Biochemist: The target is an HxlR family DNA-binding transcriptional regulator from Actinomycetes: MLSGKWTAMLVRELLCGPLRFGELRAALGNPSAKTLTDRLRALEHDGVLTRTLYPEIPPRVEYELTERGRELWPVLTALHDWGVGHPRA
The starting minibinder is: SSAAAFVNVAVEIVMDMLRDIISRVRRDADDDDDDDDDDDDDDDDDELLIALKALMDEVEQLMNKIFKRHNVPPPERFVKFFRSLRAA

Computed backbone of the complex, before any changes:
């Protein structure tokens, strides 16, 4: 099961266009490669993003939001921003 | 269909985030009030609950737009979740 906070951050990073694995990993605070791979795989399966391989040398892999994935950002960011603004005290 | 699958995943993520938020709000309300002799600071809890209700309204409106866009009825667990929260 995916954490909603992680999904919100990932969606925000992809809003401006496709990113490579290393770019996403750096933007998300360098989670383990396994953690990021597992989460990207789940989001691809659920139709939130696509993974595209460009057959260059070496191959280039990019991740991009689907149209459906872009629809999630308003609700996910509202929830994330609220949680950040109201921390446990 | 794939639209229904996406909507179900979106609902699951949103409900998970809301459960976490609501759990934190309820813990603060339970822990905060009666162990301290000095003061009743219930005003902060009331404002937090009002802010939470405003968030729930916004989230429901945003999710309803998604359901309508994809021609998928609101999943029953989503409807029950929000109905249950408003009754409490």
């Amino acid at each position: 099961m995916l954490s909603g906070k992680w999904t919100a951050m990932l969606v925000r990073e992809l809003l401006c266009g496709p990113l490579r694995f290393g770019e996403l990993r750096a933007a998300l605070g360098n989670p383990s490669a396994k953690t990021l791979t597992d989460r990207l795989r789940a989001l691809e399966h659920d139709g939130v993003l696509t993974r595209t391989l460009y057959p260059e040398i070496p191959p280039r892999v990019e991740y991009e939001l689907t149209e459906r994935g872009r629809e999630l950002w308003p609700v996910l960011t509202a929830l994330h921003d609220w949680g950040v603004g109201h921390p446990r005290a | 269909s794939s639209a229904a699958a996406f909507v179900n995943v979106a609902v699951e993520i949103v409900m998970d985030m809301l459960r976490d938020i609501i759990s934190r709000v309820r813990r603060d309300a339970d822990d905060d009030d009666d162990d301290d002799d000095d003061d009743d600071d219930d005003d902060d809890d009331d404002e937090l609950l009002i802010a939470l209700k405003a968030l729930m309204d916004e989230v429901e409106q945003l999710m309803n737009k998604i359901f309508k866009r994809h021609n998928v009825p609101p999943p029953e667990r989503f409807v029950k979740f929000f109905r249950s929260l408003r009754a409490a």
Where do they meet?

Structural biologist: Binder helices 1 and 2 lie against a mostly helical site. The target offers a hydrophobic strip of L72, V75, L79 and W82, with G4 and K5 alongside and charged D46, R68 and E71 toward one end. Every structure and binding effect here comes from computation, not measurement. Each variant is compared with the template, the best design so far.

Biochemist: Is L52K+L55F+R69N predicted to enhance affinity, reduce it, or be neutral?

Structural biologist: Neutral, so the template stays. On helix 2, F55 keeps leucine's packing against target L79 and W82 but loses A78, while position 52 still only grazes W82. N69 replaces a salt bridge to target E71 with a hydrogen bond, suggesting the charge is dispensable.

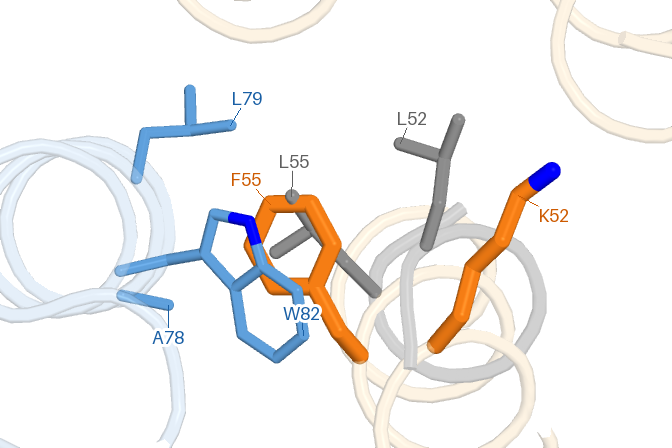
L55F and L52K near target A78, L79 and W82, with old side chains gray, new ones orange and target residues blue. The close-ups each come from a single predicted structure, whose polar contacts are dashed; a bond that most other predictions lack is treated as absent in the text.

Biochemist: Suppose the binder carries F6L+E12R+A51F. Predicted gain, loss, or no real change?

Structural biologist: A large loss, with no reliable binding pose. In the template, F6 on helix 1 rests against target R68 and L72, A51 lies against W82, and E12 is peripheral. Leucine may underfill the first spot, or phenylalanine crowd the second.

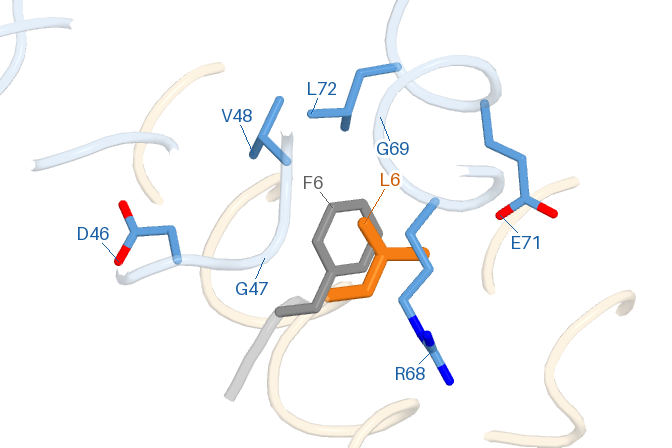
F6L near target D46, V48, R68 and L72.

Biochemist: True or false: S2W+E58W+V59G is predicted to bind less tightly than the template.

Structural biologist: True, by a wide margin, and the pose becomes uncertain. Binder S2 normally hydrogen-bonds to target R68, E58 brushes A78, and V59 covers V75 and L79. Glycine removes that covering side chain and tends to destabilize helices, though the tryptophans could also contribute.

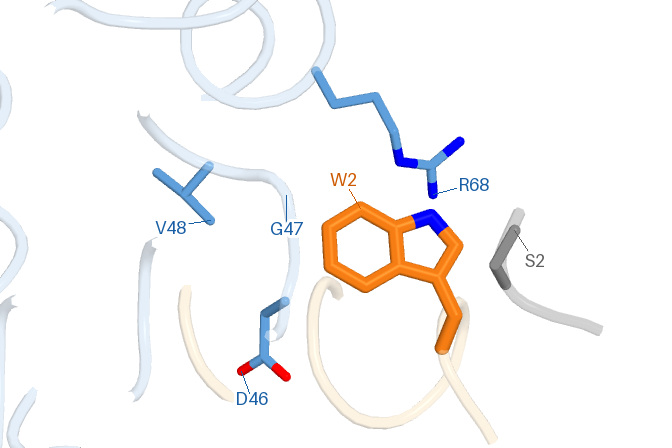
S2W near target D46, G47, V48 and R68.

Biochemist: How do the predictions classify A10V+M63V+R69H?

Structural biologist: Neutral. Binder V10 reaches target L72 better than alanine does, V63 retains methionine's contact with V75, and H69 hydrogen-bonds to E71 in place of the salt bridge. The added hydrophobic contact brings no apparent net benefit.

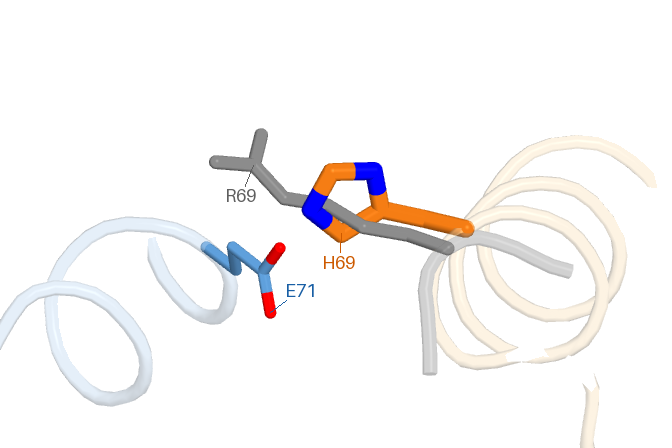
R69H beside target E71.

Biochemist: Would you expect a gain, a loss, or no real change from R27Q+L52Y+H70D?

Structural biologist: No real change. Binder H70 packs against target R68 and E71 and hydrogen-bonds to E71; aspartate trades this for a salt bridge to R68, perhaps an even exchange. Q27 and Y52 merely skim the target.

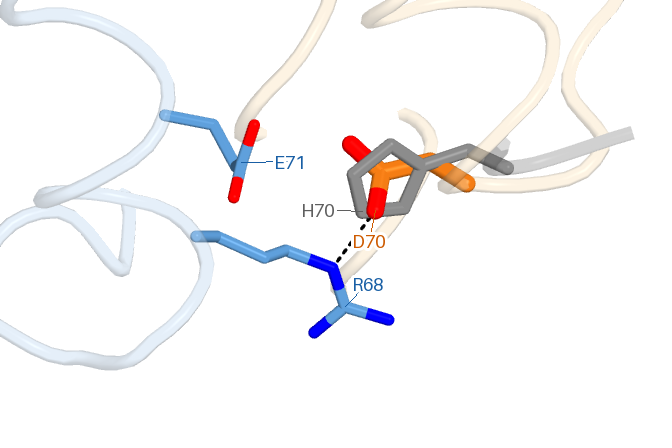
H70D with target R68 and E71.

Biochemist: True or false: V25A+M63R+R69P weakens predicted binding.

Structural biologist: True, greatly, and no dependable pose emerges. The changes shorten the side chain against target W82, put a charge beside hydrophobic V75, and remove the salt bridge to E71. Other variants manage without that bridge, so proline distorting helix 2 is a likelier contributor.

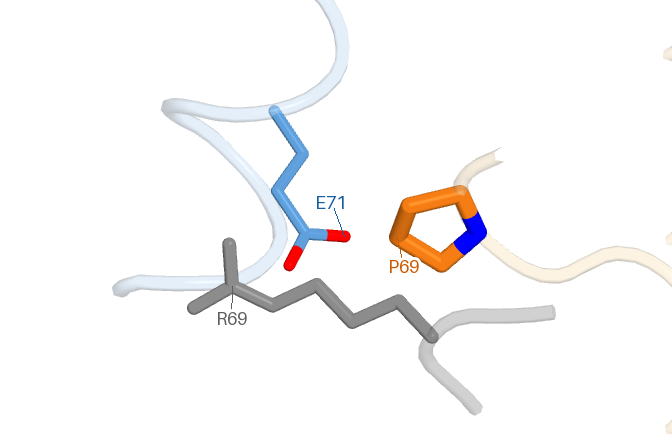
R69P overlaid on the template's pose beside target E71.

Biochemist: Should L55Y+V59P+I66E enhance affinity, reduce it, or be neutral?

Structural biologist: It sharply reduces predicted affinity, leaving the pose unresolved. Binder L55 and V59 normally cover the strip from target V75 to W82, and I66 skirts E71 and L72. A buried hydroxyl, a helix-breaking proline and an acid near E71 are all plausible costs.

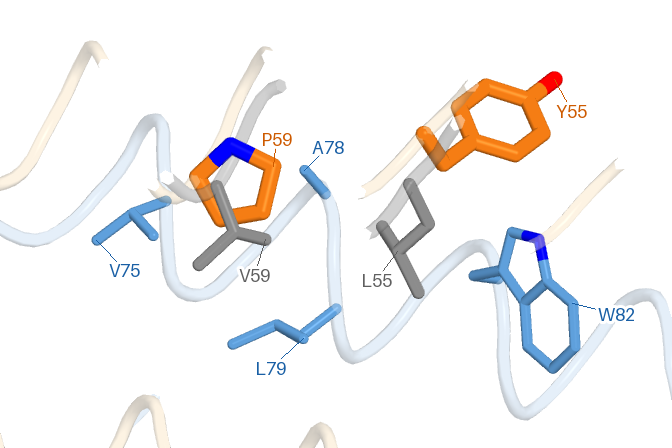
L55Y and V59P overlaid on the template's pose near target V75, A78, L79 and W82.

Biochemist: Take L18M+A51G+R69Q. Which way does predicted binding move?

Structural biologist: Essentially nowhere. Binder M18 meets target L79 as leucine does, while G51 and Q69 largely let go of W82 and E71. Neither of those original contacts seems essential.

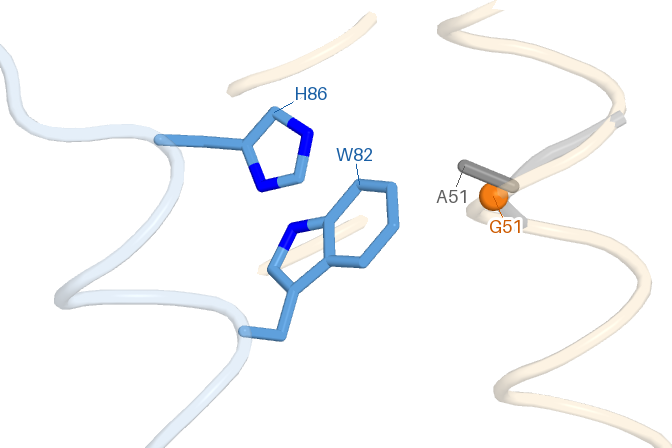
A51G near target W82 and H86.

Biochemist: True or false: S2N+R19S+A51S is expected to bind more weakly.

Structural biologist: False; predicted binding is roughly equal, and the starting design remains the template. Binder N2 gives up serine's hydrogen bond to target R68, while S51 hydrogen-bonds to W82 where alanine packs. Position 19 has no lasting target contact either way.

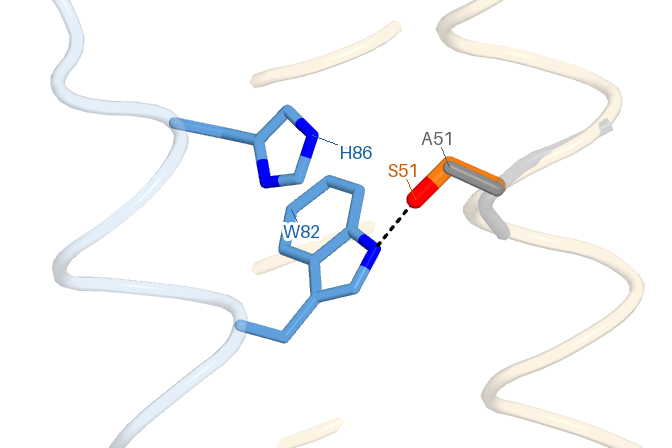
A51S near target W82 and H86.

Biochemist: Is A5G+M17I+L62Q computed to be affinity-enhancing, affinity-reducing, or neutral?

Structural biologist: Affinity-enhancing, and it becomes the template. On helix 1, I17 keeps methionine's contacts with target G4, K5 and L79 but drops H80. G5 comes lightly against D46, and Q62 lies on P74 and V75 as leucine does. A compact isoleucine might fit better, but the contacts don't explain the gain or single out one change.

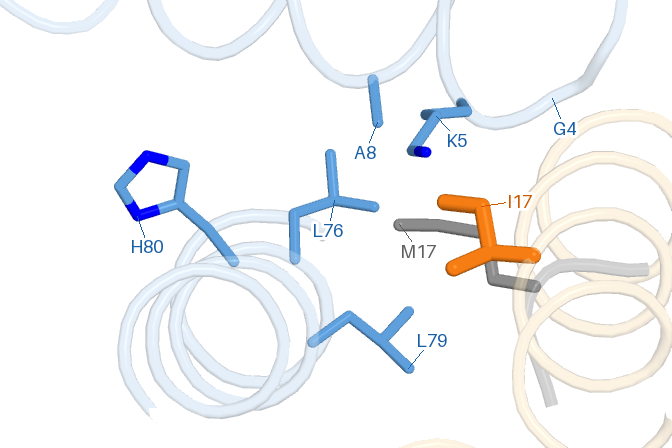
M17I among target G4, K5, L79 and H80.

Biochemist: Suppose we add A3T+V9I+R24K. Predicted gain, loss, or no real change?

Structural biologist: No real change. Binder T3 gains a hydrogen bond to target R68, and position 9 shifts its packing from D46 to L43. K24 packs against target R88 but brings its positive charge near both R88 and K5, possibly offsetting any benefit.

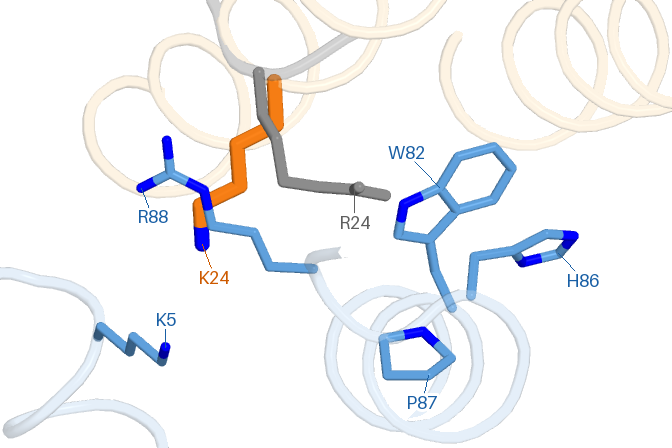
R24K near target K5, W82, H86 and R88.

Biochemist: True or false: A3I+V59W+I66A lowers predicted affinity.

Structural biologist: True, substantially, with no trustworthy pose. Binder A3 and I66 make only glancing contacts in the template, whereas V59 sits on target V75 and L79. Tryptophan may be too bulky there. Taken with the glycine and proline variants, this suggests a narrow range of acceptable shapes.

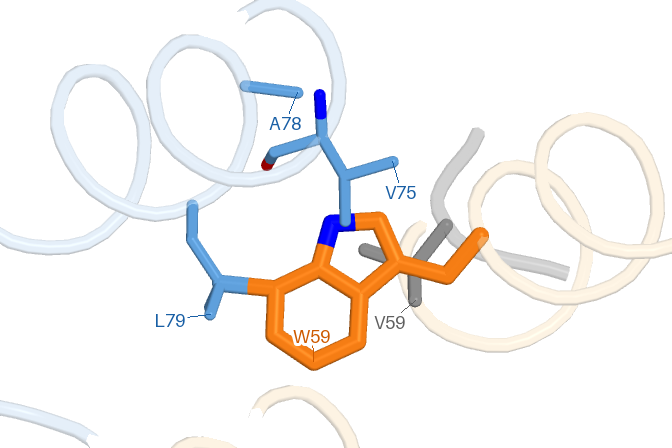
V59W near target V75, A78 and L79.

Biochemist: Where do the predictions place S2N+D28V+H70N?

Structural biologist: Affinity-enhancing, so these changes join the template. At the end of helix 2, N70 hydrogen-bonds to both target R68 and E71, where histidine bonds only to E71. An amide can donate and accept, which may suit this oppositely charged pair. N2 and V28 stay peripheral and binder L48 picks up target A89, so the credit remains uncertain.

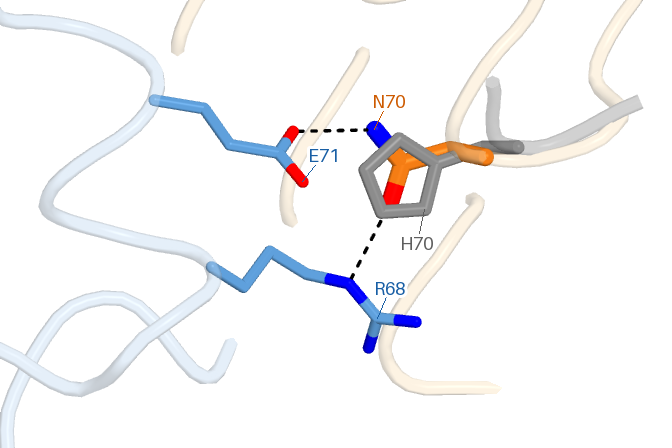
H70N with target R68 and E71.

Biochemist: And with I13L+I17K+R24F, is the forecast a gain, a loss, or no real change?

Structural biologist: A large loss. Binder L13 keeps target T7 and A8 but trades G4 for L76. K17 loses G4 and K5, retaining L79, and F24 loses A89. Helix 1 seems to surrender its fit around G4, and lysine is probably ill suited to a greasy spot beside target K5.

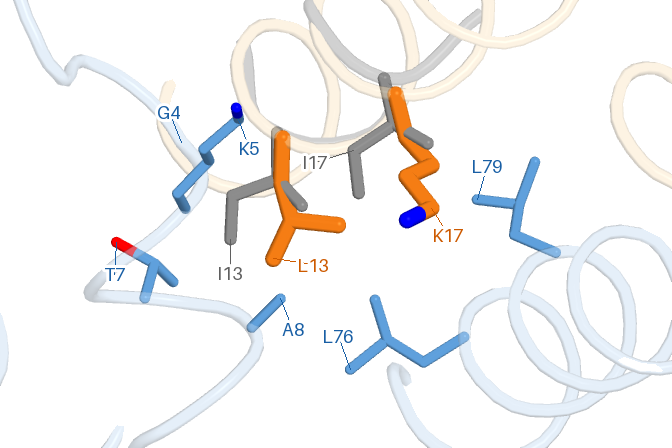
I13L and I17K near target G4, K5, T7, A8, L76 and L79.

Biochemist: True or false: E12S+I21R+D44A is predicted to bind less tightly.

Structural biologist: False; it binds more tightly in the prediction and becomes the template. On helix 1, R21 preserves isoleucine's packing against target W82 and adds a hydrogen bond to the L79 backbone. Arginine's long stem and polar tip can do both jobs. Positions 12 and 44 have no steady target contact, making R21 the likeliest contributor, although removing their acids could matter.

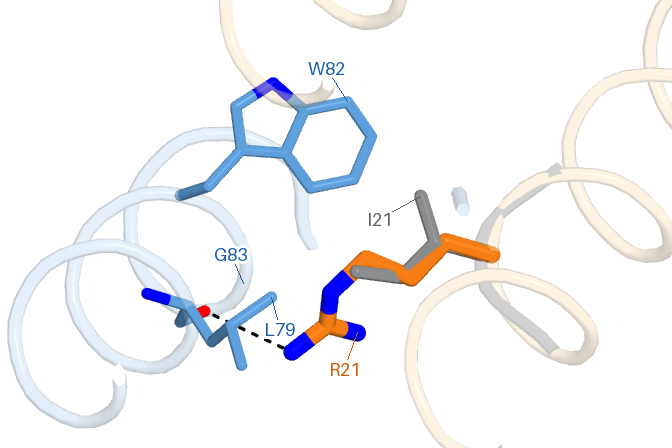
I21R with target L79, W82 and G83.

Biochemist: How would you classify the predicted effect of V9K+D16S+I17M?

Structural biologist: Strongly affinity-reducing. Binder D16 packs against target G4 and hydrogen-bonds to its backbone; serine does neither. M17 loses K5, and K9 lies against D46 as valine does, without forming a salt bridge. Binder I13 also loses G4, and F6 its backbone bond to D46, suggesting that helix 1 is seated less well despite new contacts farther along.

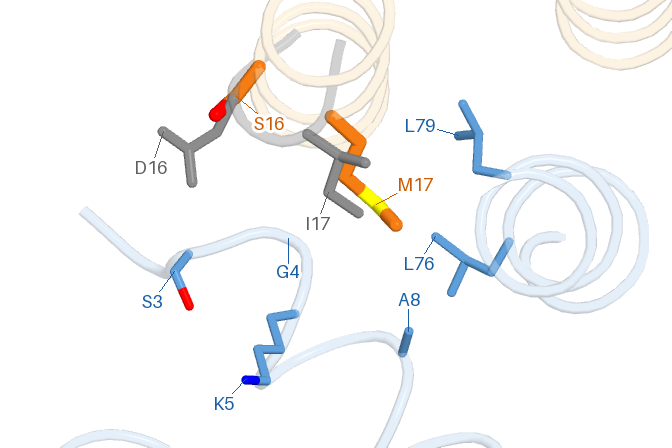
I17M and D16S near target G4, K5 and L79.

Biochemist: Say the binder has L48F+L52Y+R69H. Predicted gain, loss, or no real change?

Structural biologist: A large loss. Binder F48 keeps target W82 and H86 but loses A89, Y52 gives up leucine's packing on W82, and H69 adds a hydrogen bond to E71. Binder R21 and F6 lose their bonds to the target backbone. L52Y and R69H each appear in neutral variants, which casts suspicion on F48, though those have a different template.

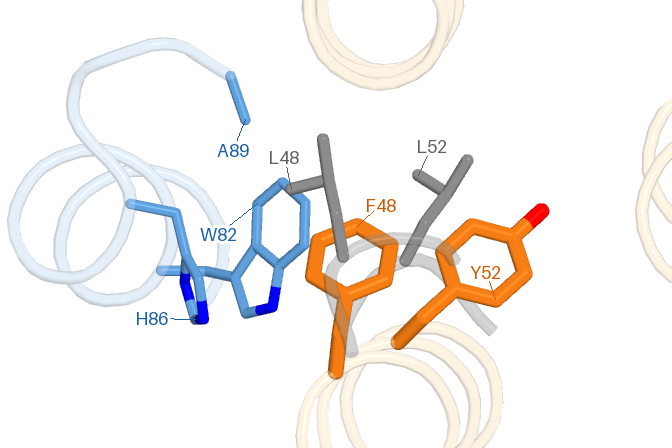
L48F and L52Y near target W82, H86 and A89.

Biochemist: True or false: F6N+D16H+L55S should bind less tightly.

Structural biologist: True; predicted binding is far weaker and the pose unreliable. In this template, binder F6 nestles among target V48, R68, G69 and L72, D16 bonds to G4, and L55 covers L79 and W82. Small polar residues at 6 and 55 probably leave those surfaces poorly covered, and histidine may not replace aspartate's bond.

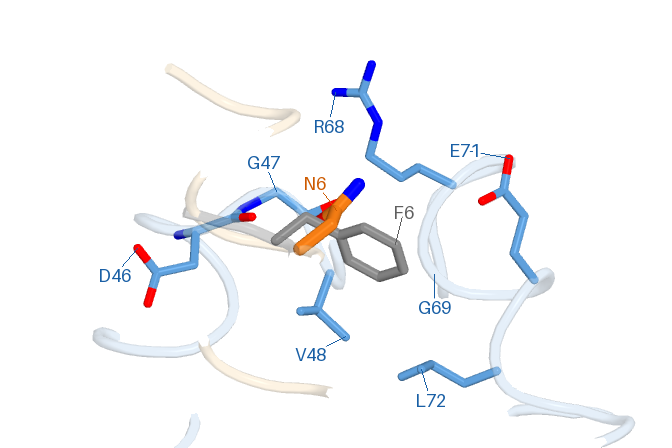
F6N overlaid on the template's pose near target V48, R68, G69 and L72.

Biochemist: Is F6L+V9A+L55Y expected to enhance affinity, reduce it, or be neutral?

Structural biologist: To reduce it greatly, again without a credible pose. The changes shrink binder F6 in its pocket and V9 against target D46, and bring a hydroxyl toward L79 and W82. Phenylalanine at 55 appears in a neutral variant, so that hydroxyl is suspect, but both tyrosine variants carry other risky changes.

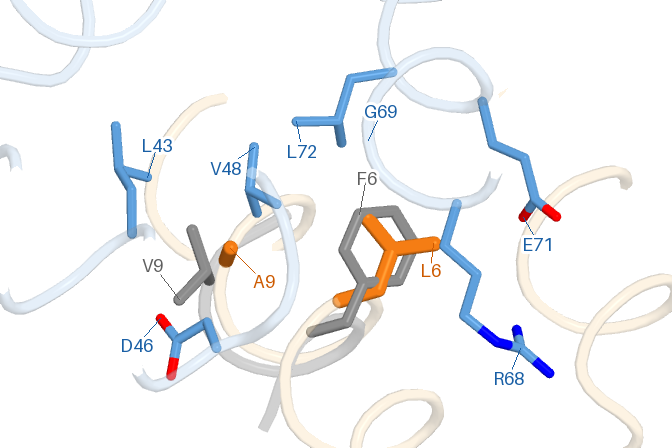
F6L and V9A near target L43, D46, V48, R68 and L72.

Biochemist: Which design comes out best overall?

Structural biologist: The one combining A5G+M17I+L62Q, S2N+D28V+H70N and E12S+I21R+D44A. Its predicted binding is far better than the starting design's, and its interface is modelled with confidence. Its sequence is: SNAAGFVNVAVSIVMDILRDRISRVRRVADDDDDDDDDDDDDDADDELLIALKALMDEVEQQMNKIFKRNNVPPPERFVKFFRSLRAA

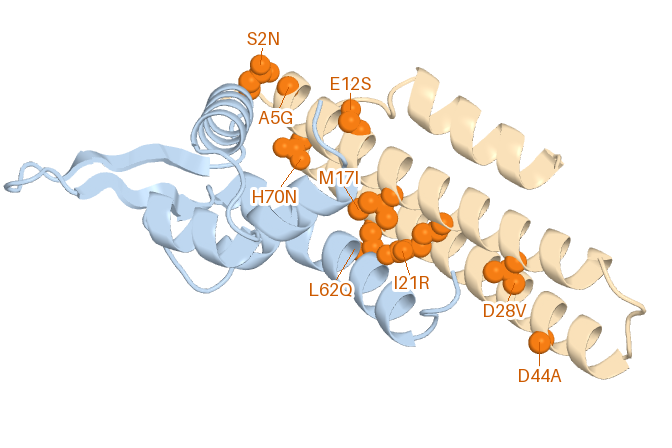
The final complex, with the target pale blue, the binder pale orange, and side chains that differ from the start as orange spheres.

Biochemist: So what does this target want from a binder?

Structural biologist: The predictions favor a well-fitted hydrophobic face, with the caveat that every change comes in a group. Binder position 6 suits phenylalanine, against target V48, R68, G69 and L72. Isoleucines at 13 and 17 fit around target G4. Along the target's V75, L79 and W82 strip, binder 59 suits valine, 55 leucine or phenylalanine, and 48 leucine, supported by nonpolar residues at 14, 18 and 63.

Around that face, they favor hydrogen bonds: binder D16 to the target's G4 backbone, R21 to the L79 backbone while resting on W82, and N70 to R68 and E71. Binder 69 needs no salt bridge, and 51 accepts several small residues.

They argue against proline in helix 2, smaller residues at 6, glycine or tryptophan at 59, serine or tyrosine at 55, lysine at 17, replacing D16, and possibly aromatic bulk at 48 or 51.